Side-chain replacements in a minibinder for ZapA

The starting design is a 68-residue minibinder modelled against the cell division protein ZapA from Clostridia. It lays a short strand alongside a strand of the target and rests its second helix across the target's helices.

Target sequence: MPNEAKPLNRVKVNINGEDYYLRGTASVDYIKKVAQYVDREMFNLSKDYPNLSRTRIAVLAALNITDELFKLKQEYEEFLATFGDEAKD

Starting design: QLNISDDEILRLGKAAKKMLRAAGMEFTPAGGGEEEDEDDPSPEARERRLDNAAMNIAMYLALMLLNQ

Computed backbone of the complex, before any changes:
């Protein structure tokens, strides 16, 4: 079949028991890594909260990932401050 | 106590979906939701939109985390 637009990667992944098609121009490996991260977070939360809806598990996963982002940003800024304080003689 | 309203989830999900597309990614459920119908008022369609929005938020944040 003719492709009238640039080919898009389509990857099927399973996240928290549901299948998704991920489409895009990003590498397949990168798409899988992002999906696997979310799957792991949701799996761990589903064990702790087996009666929560899927939507709430996904929101909690987003909150956990947000917390990790803040911690990494803080660590990165402390790292830069350490190297920026290289004025030793 | 942290409360996130359905309207806020939908708003953040739309933004996350846009940002995912800009990064070269789009997520769609394999189980029959070929496209979101914002005009469908049924409770089932609304719950699907909320679930998809939450998934897009989580996926975008994981993208940001892994790009550190």
């Amino acid at each position: 079949m003719p492709n009238e637009a640039k080919p898009l990667n389509r990857v099927k992944v399973n996240i928290n028991g549901e299948d998704y098609y991920l489409r895009g121009t990003a590498s397949v490996d990168y798409i899988k890594k992002v999906a696997q991260y979310v799957d792991r977070e949701m799996f761990n939360l589903s064990k702790d909260y087996p009666n929560l809806s899927r939507t709430r598990i996904a929101v909690l996963a987003a909150l956990n990932i947000t917390d990790e982002l803040f911690k990494l940003k803080q660590e990165y800024e402390e790292f830069l401050a350490t190297f920026g304080d290289e004025a030793k003689d | 106590q942290l409360n996130i309203s359905d309207d806020e989830i939908l708003r953040l999900g739309k933004a996350a979906k846009k940002m995912l597309r800009a990064a070269g990614m789009e997520f769609t459920p394999a189980g029959g939701g070929e496209e979101e119908d914002e005009d469908d008022p049924s409770p089932e369609a609304r719950e699907r939109r909320l679930d998809n929005a939450a998934m897009n938020i989580a996926m975008y944040l994981a993208l940001m985390l892994l790009n550190q």

Binder residues Glu26, Thr28 and Ala30 form backbone hydrogen bonds with target Arg23, Tyr21 and Asp19. The binder's second helix covers a largely hydrophobic surface that includes target Tyr37, Val38, Met42 and Ile65, while binder Ile9 leans on target Val59.

None of these binders was made or assayed, so structures and outcomes alike are computed predictions. Each candidate is built on, and compared with, the reference, meaning the best design so far.

In terms of binding the target, A58V is predicted to make the binder far superior to the starting design. Binder Ala58, in the second helix, touches target Val38 and Ala62. Valine keeps both contacts and also reaches target Ala61, so its two extra methyl groups probably fill spare hydrophobic space. This candidate becomes the reference.

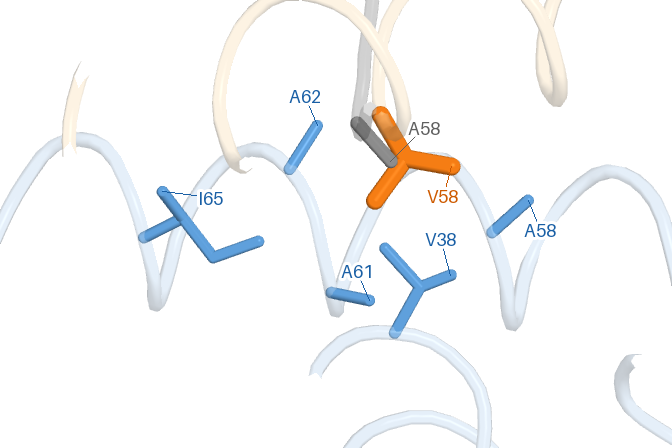
A58V, with the old side chain in gray, the new one in orange, and target Val38, Ala58, Ala61, Ala62 and Ile65 in blue. These views use one predicted model apiece and draw its polar contacts as dashes; the text counts only contacts that most of the models share.

Next to be evaluated is A54R, and the resulting binder is predicted to hold the target far more loosely than the reference. Binder Ala54 sits against target Thr55, whereas the arginine version cannot be placed reliably. A long, charged side chain probably has too little room there.

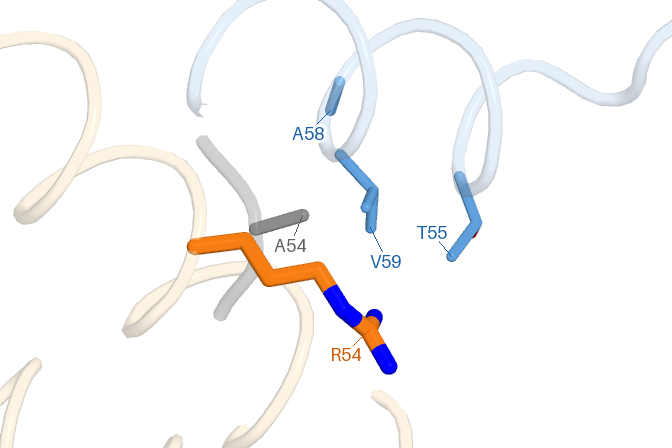
A54R beside target Thr55, Ala58 and Val59.

When binding is examined for L2I, the computed result is approximate parity with the reference. In the binder's N-terminal loop, either isomer lies against target Val59, Leu60 and Leu63, suggesting that this patch is indifferent to where the side chain branches. Leucine stays.

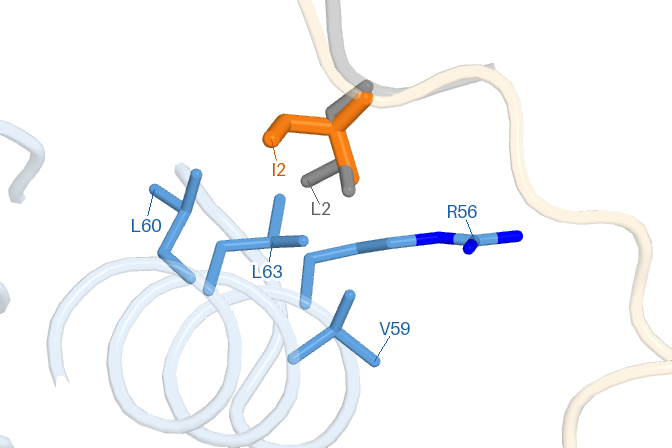
L2I near target Arg56, Val59, Leu60 and Leu63.

The predicted effect of M55W/L65V on binding is strongly negative. In the reference, binder Met55 nestles among target Ile15, Tyr20 and Met42, and binder Leu65 meets target Tyr37, Ile65, Glu68 and Leu69. The candidate yields no dependable complex. Rigid tryptophan may crowd the first site, or valine may underfill the second, but the effects cannot be separated.

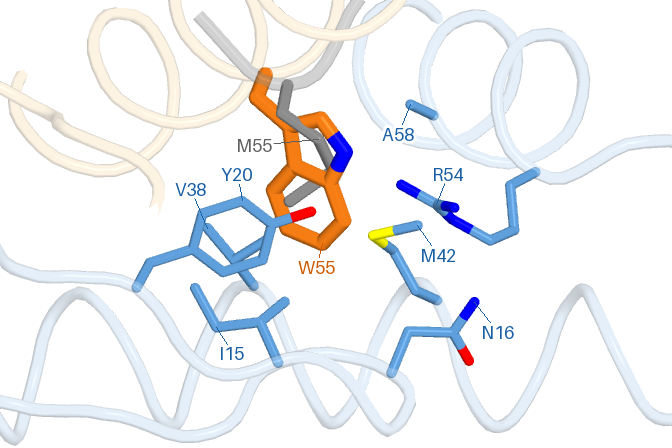
M55W among target Ile15, Tyr20, Val38 and Met42.

For binding the target, E47F/L50H is expected to leave the binder inferior to the reference. Both positions, in the second helix, only graze target Thr55 before and after, so their own contacts do not explain the result. Elsewhere, binder Ile4 loses a backbone hydrogen bond to target Arg56, and binder Ile9 leaves target Val59.

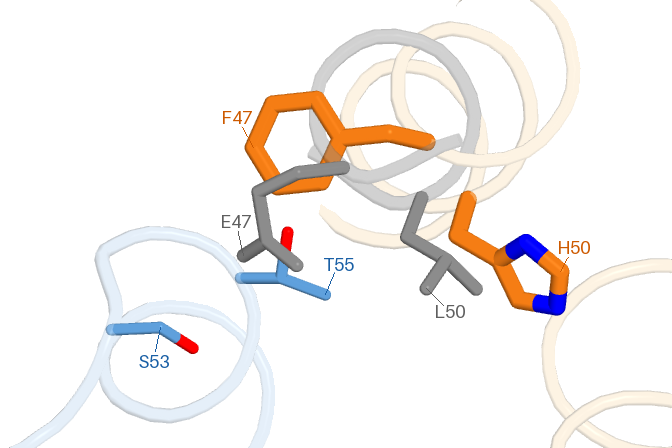
E47F/L50H near target Ser53 and Thr55.

With M25R/L66I under evaluation, the model gives a looser binder than the reference. Binder Met25 rests on target Leu22, while arginine merely brushes nearby residues, and the backbone bond from binder Gly24 to target Thr25 disappears. Binder Ile66 keeps leucine's partners and adds target Tyr30. Charge at a hydrophobic site is the likelier cause, though it is not isolated.

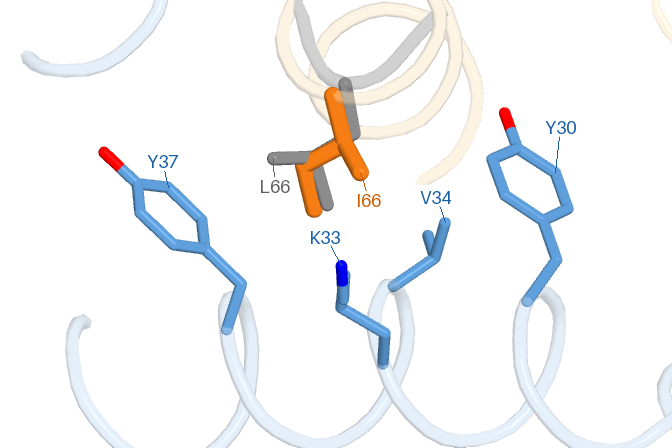
L66I against target Tyr30, Lys33, Val34 and Tyr37.

Modelled binding for V58Q shows a large loss relative to the reference. Binder Val58 fits among target Val38, Ala61 and Ala62, but with glutamine no convincing arrangement emerges. Its longer chain and polar amide probably suit this nonpolar recess less well than either valine or alanine.

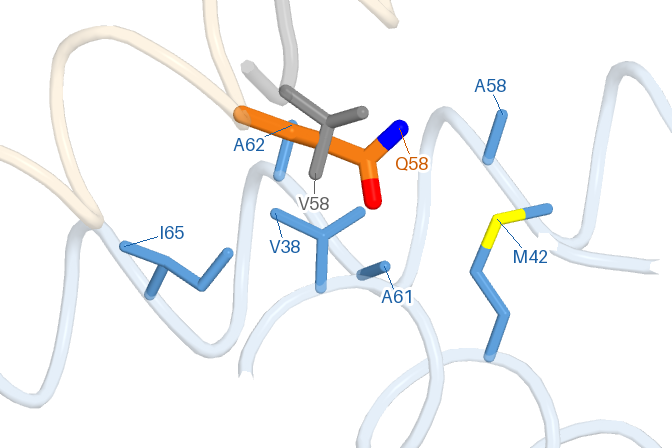
V58Q among target Val38, Met42, Ala61 and Ala62.

The computed effect of D51F/L61A on binding is positive. Binder Asp51 forms a salt bridge with target Arg54; phenylalanine instead lies against that arginine and target Met42, with a backbone hydrogen bond to target Thr55. Binder Ala61 still touches target Ala62 and Ile65, as leucine did. Binder Arg48 also gains a salt bridge to target Glu18, although it comes near the like charge of target Arg54. Burying the aromatic ring plausibly helps, but credit belongs to the pair, and both replacements enter the reference.

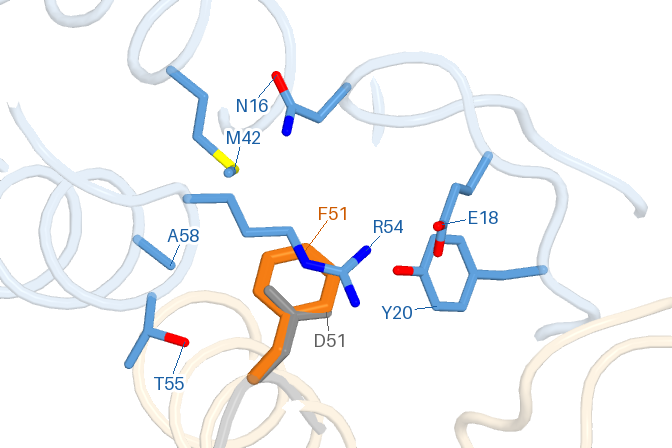
D51F with target Glu18, Met42, Arg54 and Thr55.

As a partner for the target, the D6Y/R48L candidate is predicted to be far inferior to the reference. Binder Asp6, in the first helix, pairs with target Arg56, and binder Arg48 pairs with target Glu18. Neither new side chain keeps a lasting contact, and binder Ile4 loses its bond to target Arg56. Removing both salt bridges probably accounts for much of the loss.

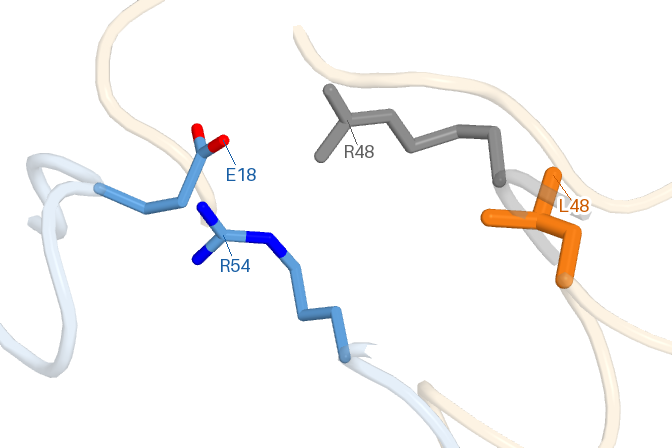
R48L with target Glu18 and Arg54.

F27I/E47Q is evaluated next, and is predicted to bind about as tightly as the reference. On the binder's strand, Ile27 retains the ring's contacts with target Tyr20 and Leu22 but misses target Ile15. Binder Gln47 gives up glutamate's salt bridge to target Arg54. These contacts appear dispensable in this combination, but the reference is unchanged.

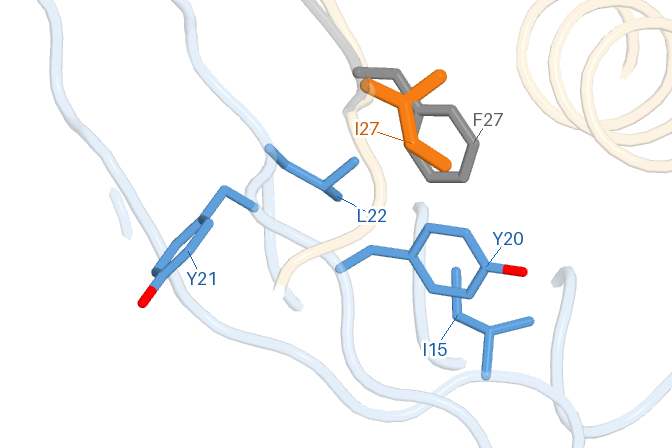
F27I beside target Ile15, Tyr20, Tyr21 and Leu22.

Examining binding for E26D/F51V gives a predicted loss relative to the reference. Binder Asp26 preserves the backbone pairing with target Arg23 but lacks glutamate's salt bridge. Binder Val51 touches target Arg54 and Thr55, yet no longer reaches target Met42 as phenylalanine did. Both side chains are shorter, and lost reach at either could contribute.

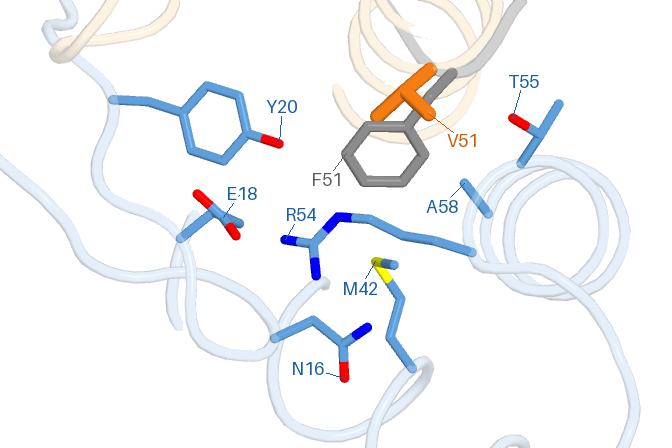
F51V near target Met42, Arg54 and Thr55.

The modelled effect of I4E on binding is negative. Binder Ile4 lies on target Val59 and makes a backbone hydrogen bond to target Arg56. Glutamate holds neither contact, despite the arginine's opposite charge. A hydrophobic side chain seems to help pin this loop down.

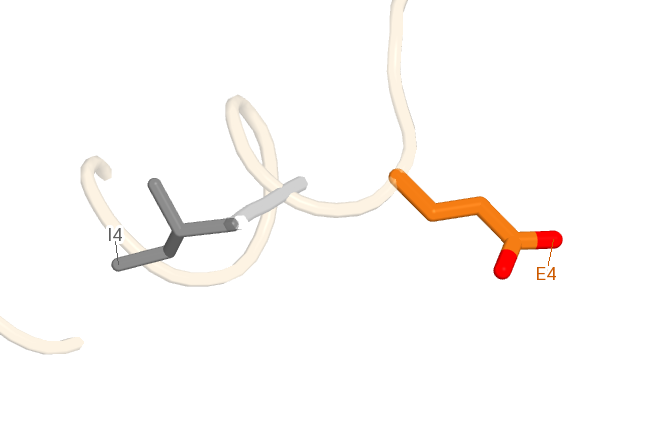
I4E, with the old binder laid onto the new pose and no target residue close enough to be drawn.

In terms of predicted binding, L65I puts the binder roughly on par with the reference. Near the end of the binder's second helix, isoleucine keeps leucine's contacts with target Tyr37, Ile65, Glu68 and Leu69 and adds target Leu72. The extra contact brings no evident benefit, and leucine is retained.

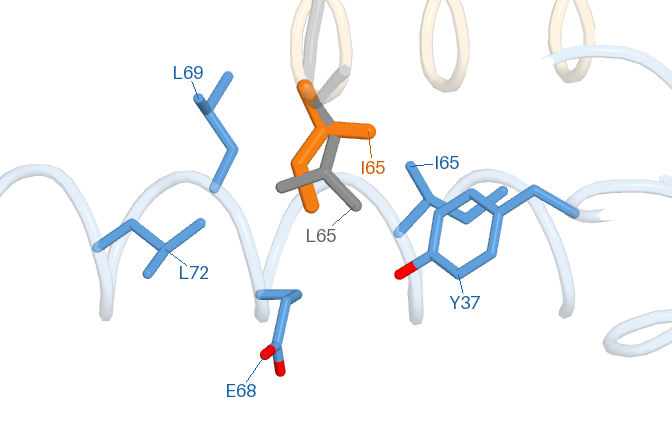
L65I against target Tyr37, Ile65, Glu68, Leu69 and Leu72.

When E26L/L65F is evaluated, the binder is expected to be about as tight as the reference. Binder Leu26 loses the salt bridge to target Arg23 while keeping the backbone bond, and binder Phe65 meets the same residues as leucine. The strand pairing apparently needs no charge here, and the helix site accommodates a ring. Neither replacement is kept.

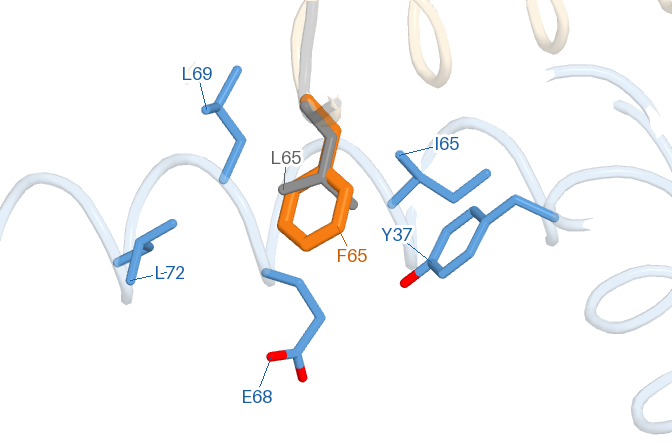
L65F beside target Tyr37, Ile65, Glu68, Leu69 and Leu72.

For I9Y/A30V, computed binding shows a large loss relative to the reference. Binder Ile9 ordinarily touches target Val59, and binder Ala30 lies close against target Asp19, Tyr20 and Tyr21. The candidate's placement is too uncertain to read new contacts from. Both replacements add bulk, and either might obstruct a close fit.

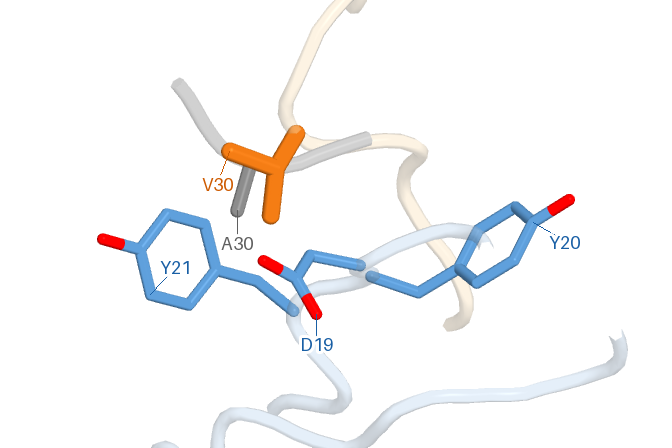
A30V alongside target Asp19, Tyr20 and Tyr21.

The expected effect of I9A/F27L on binding is strongly negative. Binder Ala9 loses isoleucine's hold on target Val59, while binder Leu27 keeps target Tyr20 and Leu22 but not Ile15. Isoleucine at binder position 27 shed the same contact in a roughly neutral candidate, so suspicion falls mainly on the shortened side chain at position 9.

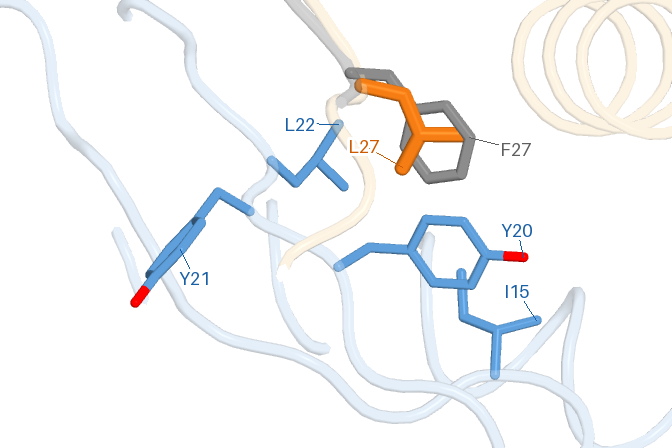
F27L near target Ile15, Tyr20, Tyr21 and Leu22.

In binding the target, M25W/E26M is predicted to make the binder superior to the reference. Binder Met25 only skims the target in this reference, whereas tryptophan spreads over target Leu22, Gly24, Ala26, Tyr30 and Ile31. Binder Met26 keeps the backbone bond to target Arg23 and trades the salt bridge for packing. The broad indole ring probably covers a patch that methionine and arginine fill poorly, though its neighbour may contribute. Both replacements are carried forward.

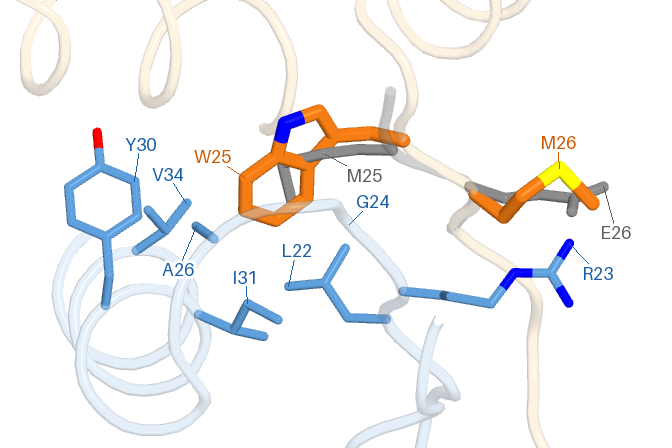
M25W/E26M with target Leu22, Arg23, Gly24, Ala26, Tyr30 and Ile31.

Evaluating F27I/A30W gives a binder predicted to be looser than the reference. Binder Ile27 again misses target Ile15, and binder Trp30 retains alanine's backbone bond and neighbours. Elsewhere, binder Trp25 slips off target Leu22, and binder Leu2 leaves target Arg56 and Val59. Since F27I was tolerated in another pairing, bulk at binder position 30 is the likelier problem, although its own contacts do not show why.

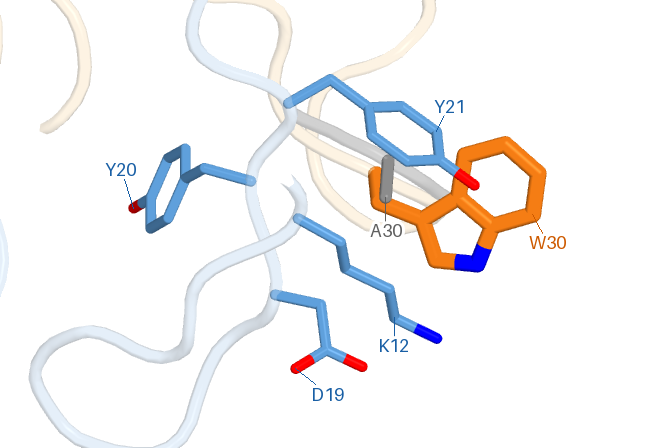
A30W near target Lys12, Asp19, Tyr20 and Tyr21.

The best design overall carries M25W/E26M/D51F/A58V/L61A. Its interface is modelled with confidence, and it is predicted to bind far better than the starting design.

Final design: QLNISDDEILRLGKAAKKMLRAAGWMFTPAGGGEEEDEDDPSPEARERRLFNAAMNIVMYAALMLLNQ

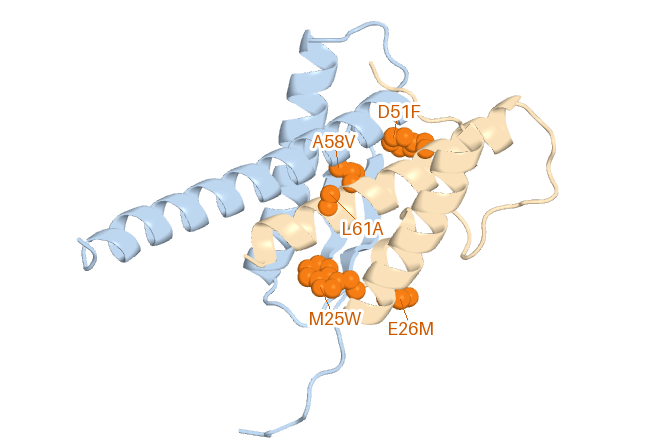
The whole final complex, with the target pale blue, the binder pale orange and the side chains that differ from the start as orange spheres.

Against ZapA, the predictions favor a binder that pairs its backbone with the target strand from Asp19 to Arg23 and places well-sized hydrophobic side chains around it. The clearest preference is for valine at binder position 58, facing target Val38, Ala61 and Ala62. They also favor aromatic rings at binder position 51, against target Met42 and Arg54, and position 25, against target Leu22, Tyr30 and Ile31, although each arrived with a second replacement. They support keeping binder Ile4 and Ile9 on target Val59 and, on the evidence of paired replacements, binder Met55 and the salt-bridging Asp6 and Arg48.

Binder positions 2, 26 and 65, and probably 27, accept more than one hydrophobic side chain. The predictions disfavor arginine in place of binder Ala54, glutamine at position 58 and glutamate at position 4. Less directly, they argue against charge at binder position 25, added bulk at 30 or 55, and a marked change of size at 9.